The target is a PTS EIIB type-2 domain-containing protein from Eubacteriales, possibly just one domain of it.

Target sequence: MIMKKLKVIIACGSGAVTSTMCSGIVKEIAENNGISAEVTTCSIMEFESQHQSYDVKFTTMGYKFPEEEKYAMNIFPLITGLNAAACKEKIAQMLINAAQEK

Starting binder sequence: SNEERRERIIKKVTKITKPIIRRLGAGGEEAKPILQALKNKDIDIETIFRSLVPLYEEIDEDDDDDDEDIIYELLEVIEEIFDLILILKLRQ

A model of the two together, with the target as the first chain:
Amino acid sequence: MIMKKLKVIIACGSGAVTSTMCSGIVKEIAENNGISAEVTTCSIMEFESQHQSYDVKFTTMGYKFPEEEKYAMNIFPLITGLNAAACKEKIAQMLINAAQEK
Amino acid sequence: SNEERRERIIKKVTKITKPIIRRLGAGGEEAKPILQALKNKDIDIETIFRSLVPLYEEIDEDDDDDDEDIIYELLEVIEEIFDLILILKLRQ
């Protein structure tokens, strides 16, 4: 059984500490679920040009994903702390679903 | 510097507070904690952060397309404050 590595992109509008925190949380969730994930962080400008080459897409900004994007969500609750546990559960399910489709 | 960053954040919060109060209208109660925090000569950025989060939730729930510019500015400020809070805690 071969698990393919998921390409994950996170678009942040904040500084390096916040980006590192979000990347670390996503990596931890992937590891806890046995998912091999390559997590990249970027600015919103880089995101708009690069995100199509990624399997799973997260943002902390107000970027609105088209309804066609199955593996895209806002992870701002990780910053606010409101409903962060529910956000983490949604992240995990999205990673699992994306990994199964690969 | 962190002090210059704090001053920039305070200016941004002050600037965005007026459109938010106008948006909330007669009910502007959600903005009162922010206005009080901004009057404090020893401004507590954690208090500002906690006050801004409920305002974002309120405005985002309205799902009003006219609010997009304010929402983006609010998200940006909240992230900037959060990053500064984290930086200050890492130094402790």

All structures and changes in binding described here are computational predictions, not experimental observations.

Problem: The starting binder receives Val53→Glu, Glu79→Ile and Phe82→Tyr. Val53 touches target Thr80 and Leu82, and Phe82 touches target Thr18, Met21 and Ile79. Glu79 hydrogen-bonds to target Thr60 and the Gly13 and Ser14 backbone. What happens?

Solution: Predicted binding is weaker, with no reliable placement on the target. Each change alters polarity at a contact, and any could be responsible.

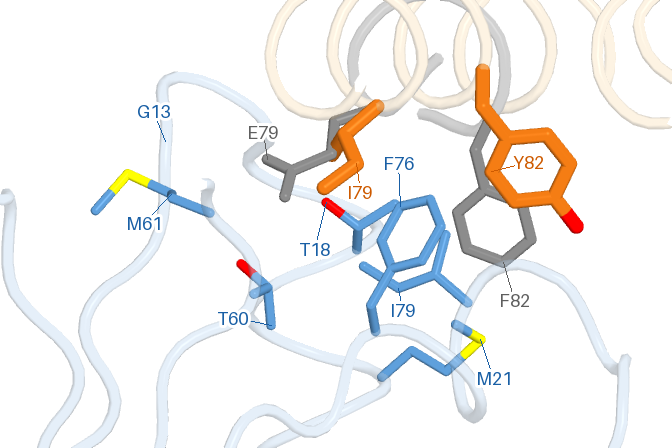
Glu79→Ile and Phe82→Tyr near target Thr18, Thr60 and Ile79, with old side chains gray, new ones orange and target residues blue. These views use one predicted model apiece and draw its polar contacts as dashes; the text goes by what most predictions agree on, which may be fewer bonds.

Problem: The starting binder instead takes Glu57→Ala, Phe82→Leu and Asp83→Asn. Glu57 touches target Leu82, and Phe82 meets target Thr18, Met21 and Ile79. Asp83 hydrogen-bonds to the target's Thr18 side chain and the backbone of Val17 and Thr18. How does it fare?

Solution: It is a poorer predicted binder, and its position is uncertain. Neutral Asn may suit those backbone groups less than charged Asp does, but the changes cannot be separated.

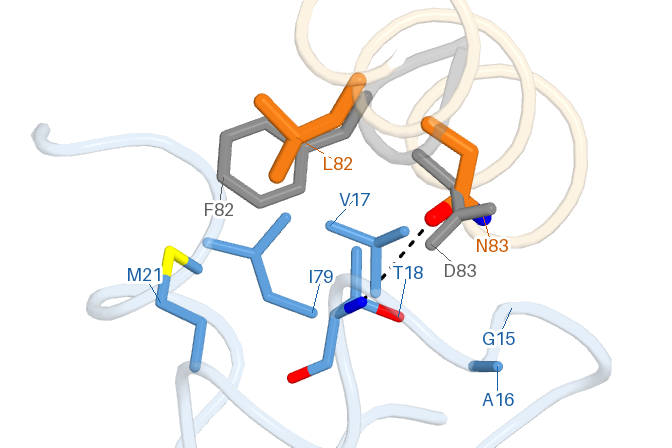
Asp83→Asn and Phe82→Leu near target Val17, Thr18 and Met21.

Problem: What does Phe82→Trp do alone, at the binder's contact with target Thr18, Met21 and Ile79?

Solution: Predicted binding is weaker, and no dependable complex emerges. The larger ring system probably fits this space badly.

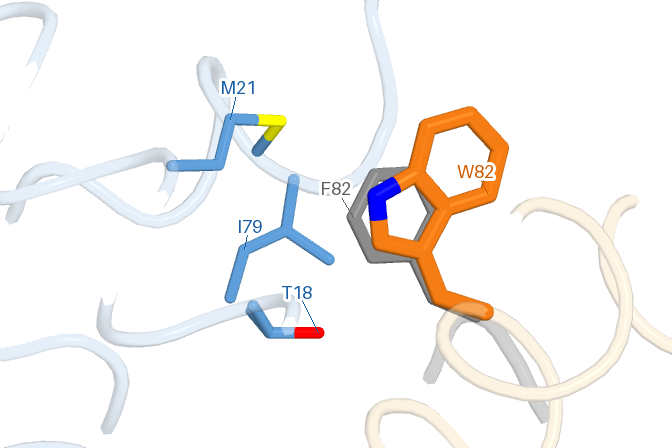
Phe82→Trp beside target Thr18, Met21 and Ile79.

Problem: Binder Glu79 lies against target Ser14 and Ile79 and hydrogen-bonds to target Gly13, Ser14 and Thr60. What follows from Glu79→Ser?

Solution: The design is a poorer predicted binder with no settled position. Ser is probably too short to keep those bonds and offers little nonpolar surface in exchange. The starting binder remains the current lead.

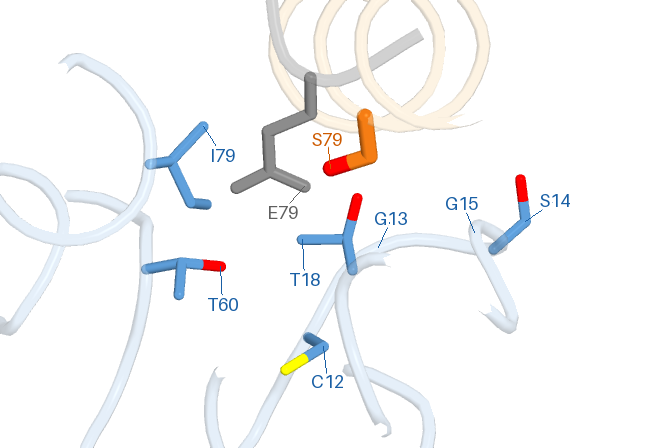
Glu79→Ser near target Gly13, Ser14 and Thr60.

Problem: Binder Leu75 touches only target Phe76. What is the effect of Leu75→Met?

Solution: Predicted binding is much stronger, and this design becomes the current lead. Met75 keeps the Phe76 contact and also reaches target Met61 and Gly62. Its longer, unbranched chain likely lets it bridge the target's helix and the neighboring loop.

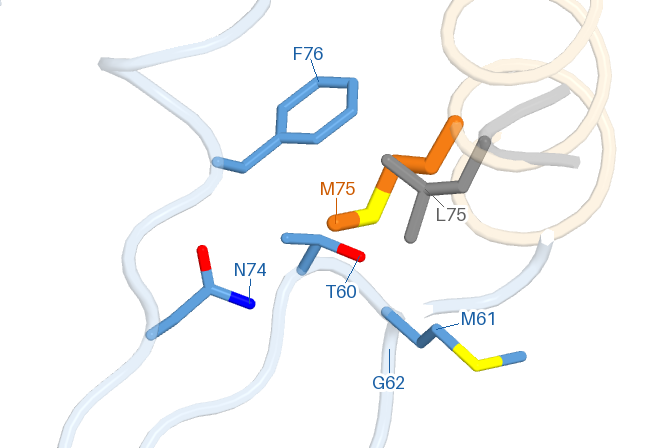
Leu75→Met near target Met61, Gly62 and Phe76.

Problem: The current lead takes Met75→Phe, Glu80→Asp and Asp83→His. Met75 spans target Met61, Gly62 and Phe76, Glu80 grazes target Ser14, and Asp83 hydrogen-bonds to target Thr18. What results?

Solution: This is a far poorer predicted binder, and it cannot be placed reliably. Rigid rings replace both a flexible chain and a small acid, and either could disrupt the fit.

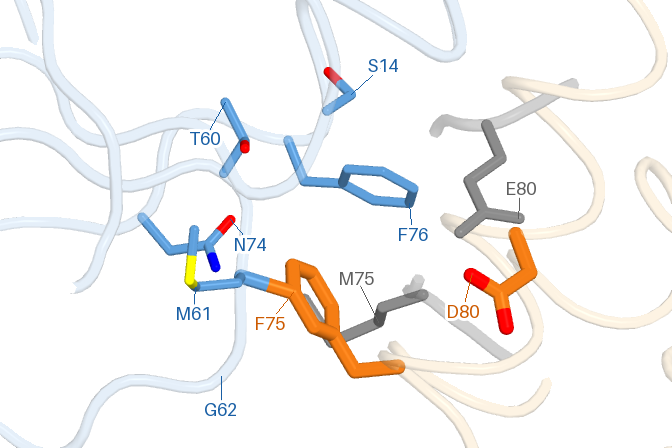
Met75→Phe and Glu80→Asp near target Ser14, Met61 and Phe76.

Problem: Binder Glu79 hydrogen-bonds to target Gly13, Ser14 and Thr60. How does Glu79→Val compare with the current lead?

Solution: Predicted binding is about the same, so the change is not kept. Val79 gives up those bonds and touches target Phe76, while binder Tyr72 loses a hydrogen bond to the target's Gly62 backbone. Nonpolar contact, and no longer having to bury a charge, may offset the losses.

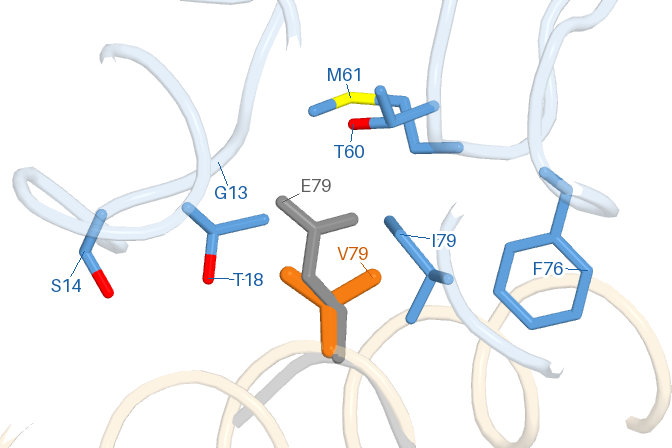
Glu79→Val near target Ser14, Thr60 and Phe76.

Problem: The next design combines Glu79→Lys, Glu80→Gln and Leu86→Tyr. Glu79 bonds to target Gly13, Ser14 and Thr60, Glu80 skims target Ser14, and Leu86 touches target Val17. What is the outcome?

Solution: Predicted binding is weaker. Lys79 bonds to target Thr60, Gln80 rests against target Ser14, and Tyr86 still meets target Val17. Binder Asp83, however, loses its bond to the target's Thr18 side chain, which may contribute to the decline.

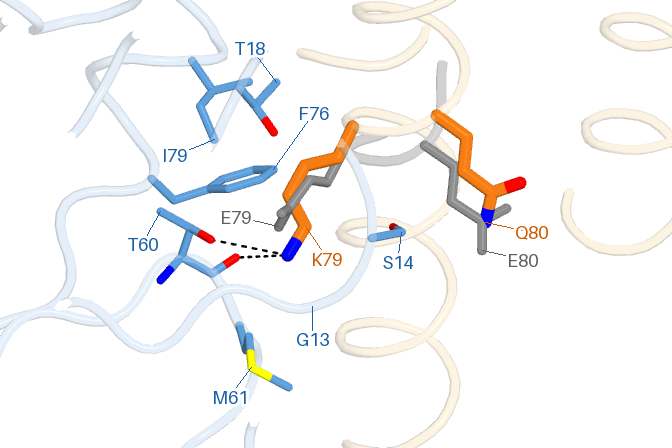
Glu79→Lys and Glu80→Gln near target Ser14, Thr18 and Thr60.

Problem: Consider Ile59→Leu, Glu79→Val and Phe82→Lys together. Ile59 has no lasting target contact, Glu79 bonds to target Gly13, Ser14 and Thr60, and Phe82 touches target Thr18, Met21 and Ile79. How does the design do?

Solution: It is a better predicted binder and becomes the current lead, carrying all three changes. Leu59 stays clear of the target, Val79 touches target Phe76 and Ile79, and Lys82 lies along target Thr18 and Ile79. Binder Asp83 gains a bond to the target's Ala16 backbone, and binder Phe49 and Glu76 reach target Thr80 and Met61, respectively. Val79 alone made little difference, so the gain probably involves another change or the combination.

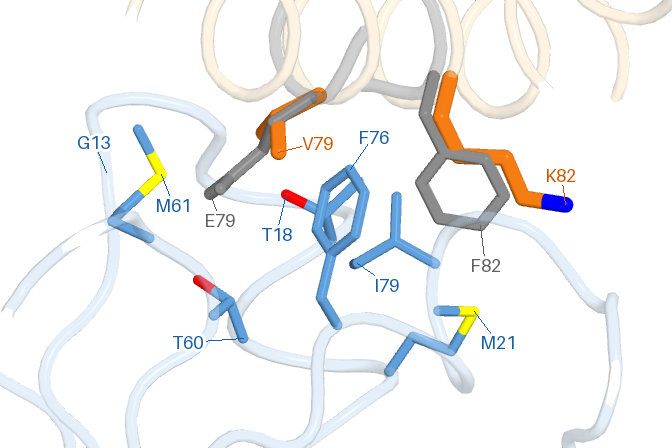
Glu79→Val and Phe82→Lys near target Thr18, Phe76 and Ile79.

Problem: The current lead receives Glu68→Asp, Glu76→Gln and Val79→Ile. Glu68 forms a salt bridge with target Lys64, Glu76 touches target Met61, and Val79 touches target Phe76 and Ile79. What happens?

Solution: Predicted binding is essentially unchanged, and the current lead stays. Asp68 loses the salt bridge, Gln76 keeps its contact, and Ile79 adds target Thr60 and Met61. Binder Asp83 also loses its bond to the target's Thr18 side chain. Gains and losses may cancel.

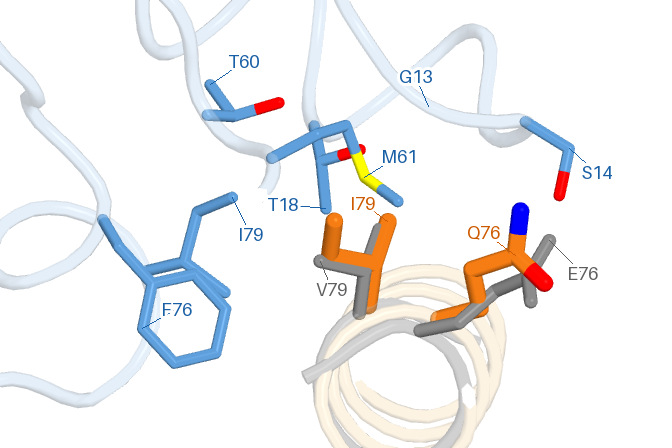
Val79→Ile and Glu76→Gln near target Thr60, Met61 and Phe76.

Problem: Ile43 sits in a binder loop, with no lasting target contact. What does Ile43→Ser do?

Solution: Predicted binding holds about level, and the change is dropped. Ser43 makes no lasting contact either, which likely explains the indifference.

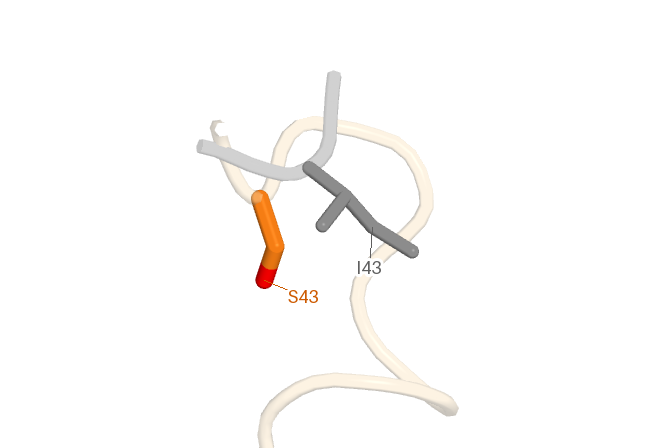
Ile43→Ser, with no target residue close enough to draw.

Problem: Binder Leu86 rests against target Val17 and Thr18. What is the result of Leu86→Lys?

Solution: Predicted binding is much weaker, and the design has no dependable position on the target. A charged side chain is probably a bad substitute for leucine against the hydrophobic Val17.

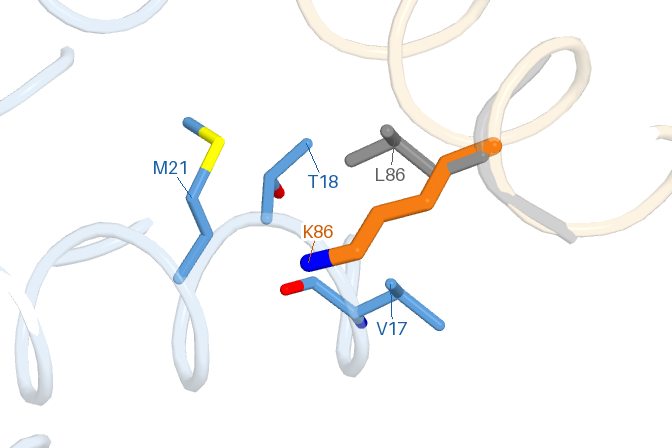
Leu86→Lys laid onto the earlier design's pose, beside target Val17, Thr18 and Met21.

Problem: Pro19, in the binder's first helix, has no lasting target contact. How does Pro19→Lys fare?

Solution: The design is a better predicted binder and becomes the current lead. Lys19 also stays off the target, so contacts do not explain the gain. Proline disrupts helical hydrogen bonding, and replacing it may steady the binder's fold.

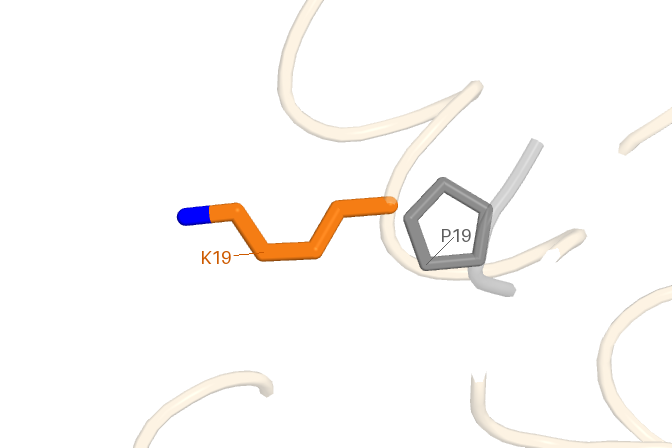
Pro19→Lys, with no target residue close enough to draw.

Problem: Now come Val79→Ile, Lys82→Tyr and Asp83→Asn. Val79 touches target Phe76 and Ile79, and Lys82 touches target Thr18 and Ile79. Asp83 bonds to the target's Thr18 side chain and the backbone of Ala16, Val17 and Thr18. What follows?

Solution: Predicted binding is far weaker, with no trustworthy arrangement of the complex. Ile at binder position 79 was tolerated in an earlier combination, so suspicion falls on Tyr82 or Asn83, though neither is tested alone.

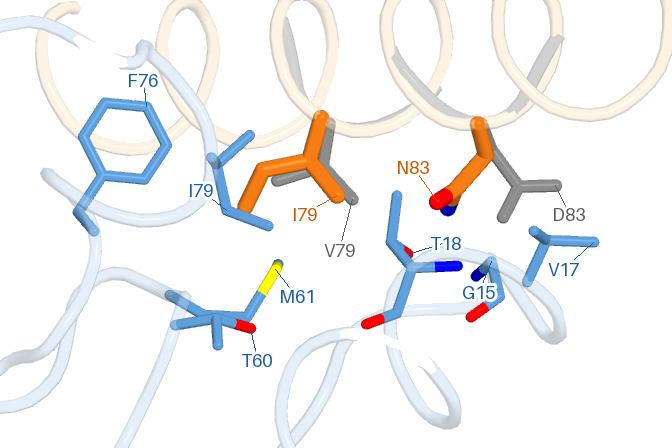
Asp83→Asn and Val79→Ile laid onto the earlier design's pose, near target Val17, Thr18 and Phe76.

Problem: Tyr56, in the binder's third helix, lies against target Phe76. What does Tyr56→Val do?

Solution: It makes a poorer predicted binder. Val56 only brushes Phe76, probably because it is too short to cover the ring.

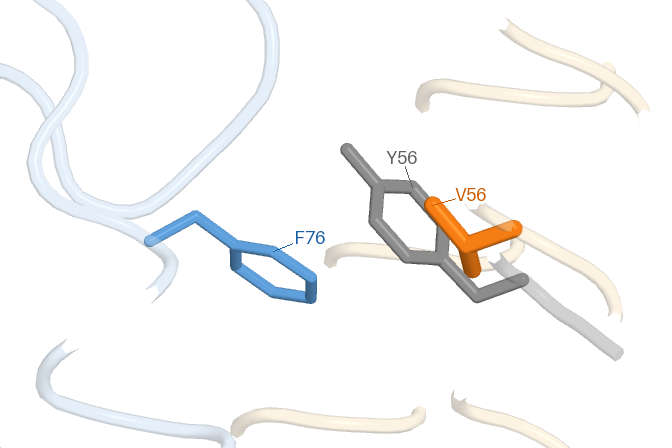
Tyr56→Val beside target Phe76.

Problem: What about Tyr56→Phe, at the same contact with target Phe76?

Solution: Predicted binding is similar, so the current lead keeps Tyr56. Phe56 preserves the contact, and binder Leu90 reaches target Val17. The ring appears to matter more than the hydroxyl.

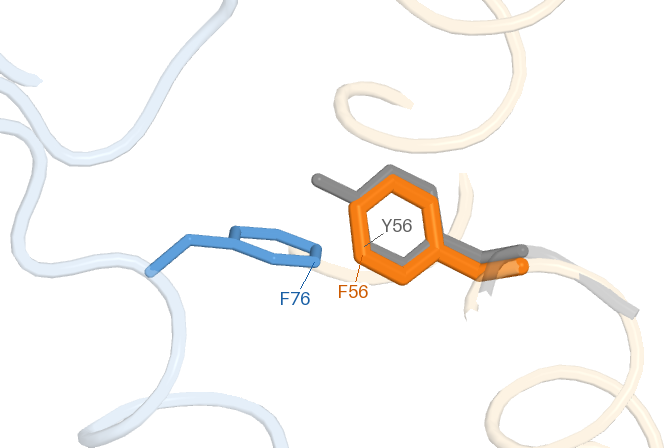
Tyr56→Phe beside target Phe76.

Problem: The current lead takes Glu68→Leu, Tyr72→Phe and Met75→Ala. Glu68 pairs with target Lys64, Tyr72 touches target Gly62, and Met75 spans target Met61, Gly62 and Phe76. What is the outcome?

Solution: Predicted binding is weaker. Leu68 loses the salt bridge and Ala75 retains only target Phe76, although Phe72 adds target Tyr63. Given the earlier gain from Met75, its shortening is a plausible cause, but this design does not isolate it.

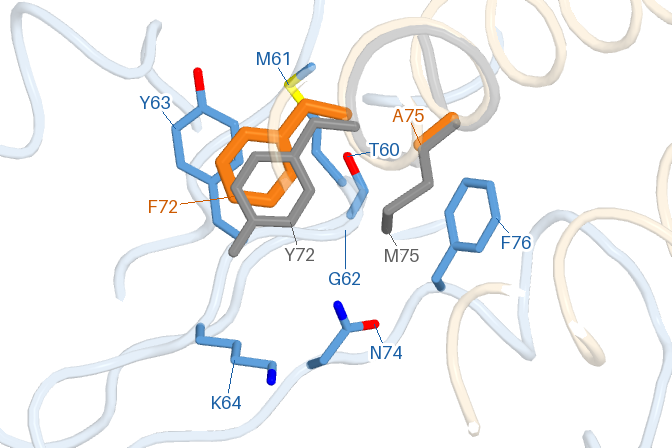
Met75→Ala and Tyr72→Phe near target Met61, Gly62, Tyr63 and Phe76.

Problem: Another design combines Tyr72→Ser, Glu80→Arg and Leu86→Phe. Tyr72 touches target Gly62, Glu80 grazes target Ser14, and Leu86 meets target Val17, Thr18 and Met21. How does it compare?

Solution: It is a poorer predicted binder. Arg80 hydrogen-bonds to target Ser14, but Ser72 scarcely reaches target Gly62, and Phe86 keeps only target Val17. Binder Val79 also loses touch with target Phe76. The lost packing may outweigh the added polar contact.

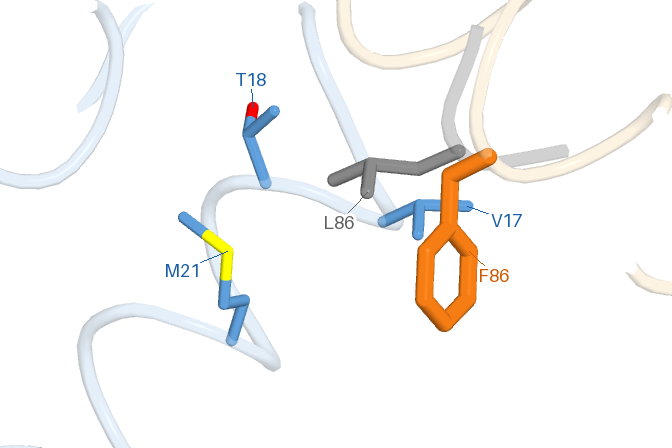
Leu86→Phe beside target Val17, Thr18 and Met21.

The best design overall carries Pro19→Lys, Ile59→Leu, Leu75→Met, Glu79→Val and Phe82→Lys. It is a far better predicted binder than the start, and its interface is modelled with confidence.

Final binder sequence: SNEERRERIIKKVTKITKKIIRRLGAGGEEAKPILQALKNKDIDIETIFRSLVPLYEELDEDDDDDDEDIIYELMEVIVEIKDLILILKLRQ

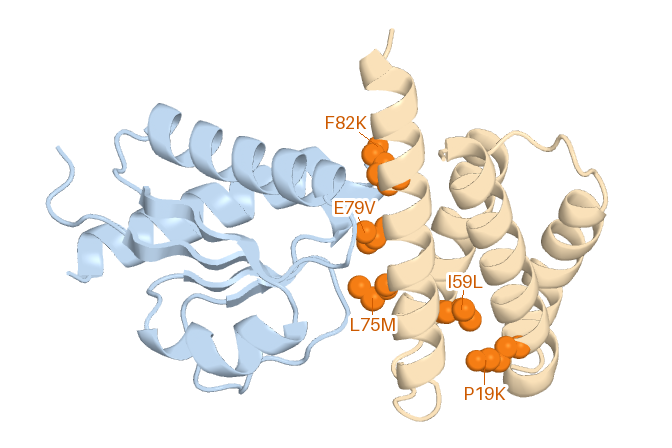
The final complex, with the target pale blue, the binder pale orange and side chains that differ from the start as orange spheres.

The predictions favor a binder whose third and fourth helices surround target Phe76 with nonpolar side chains. The clearest preference is for flexible Met at binder position 75, which also reaches target Met61 and Gly62. An aromatic ring at binder position 56, with Ile78 and Val79, completes the cluster. Position 79 also accepts Glu or Ile in some settings, while Ser fares poorly in the starting design.

Around target Ala16, Val17 and Thr18, the predictions favor binder Asp83 for hydrogen bonds, Leu86 for hydrophobic contact, and Lys or Phe at position 82. At the edges, binder Asp65 and Glu68 pair with target Lys64, though the Glu68 bridge appears dispensable in one combination. Away from the interface, Lys is favored over the proline in the binder's first helix.

The changes to avoid, on these predictions, are Lys at binder position 86, Trp at 82 and a short side chain such as Val at 56. Every design replacing Asp83 or Met75, or putting a ring at 86, is also a poorer predicted binder, although those changes always come with others.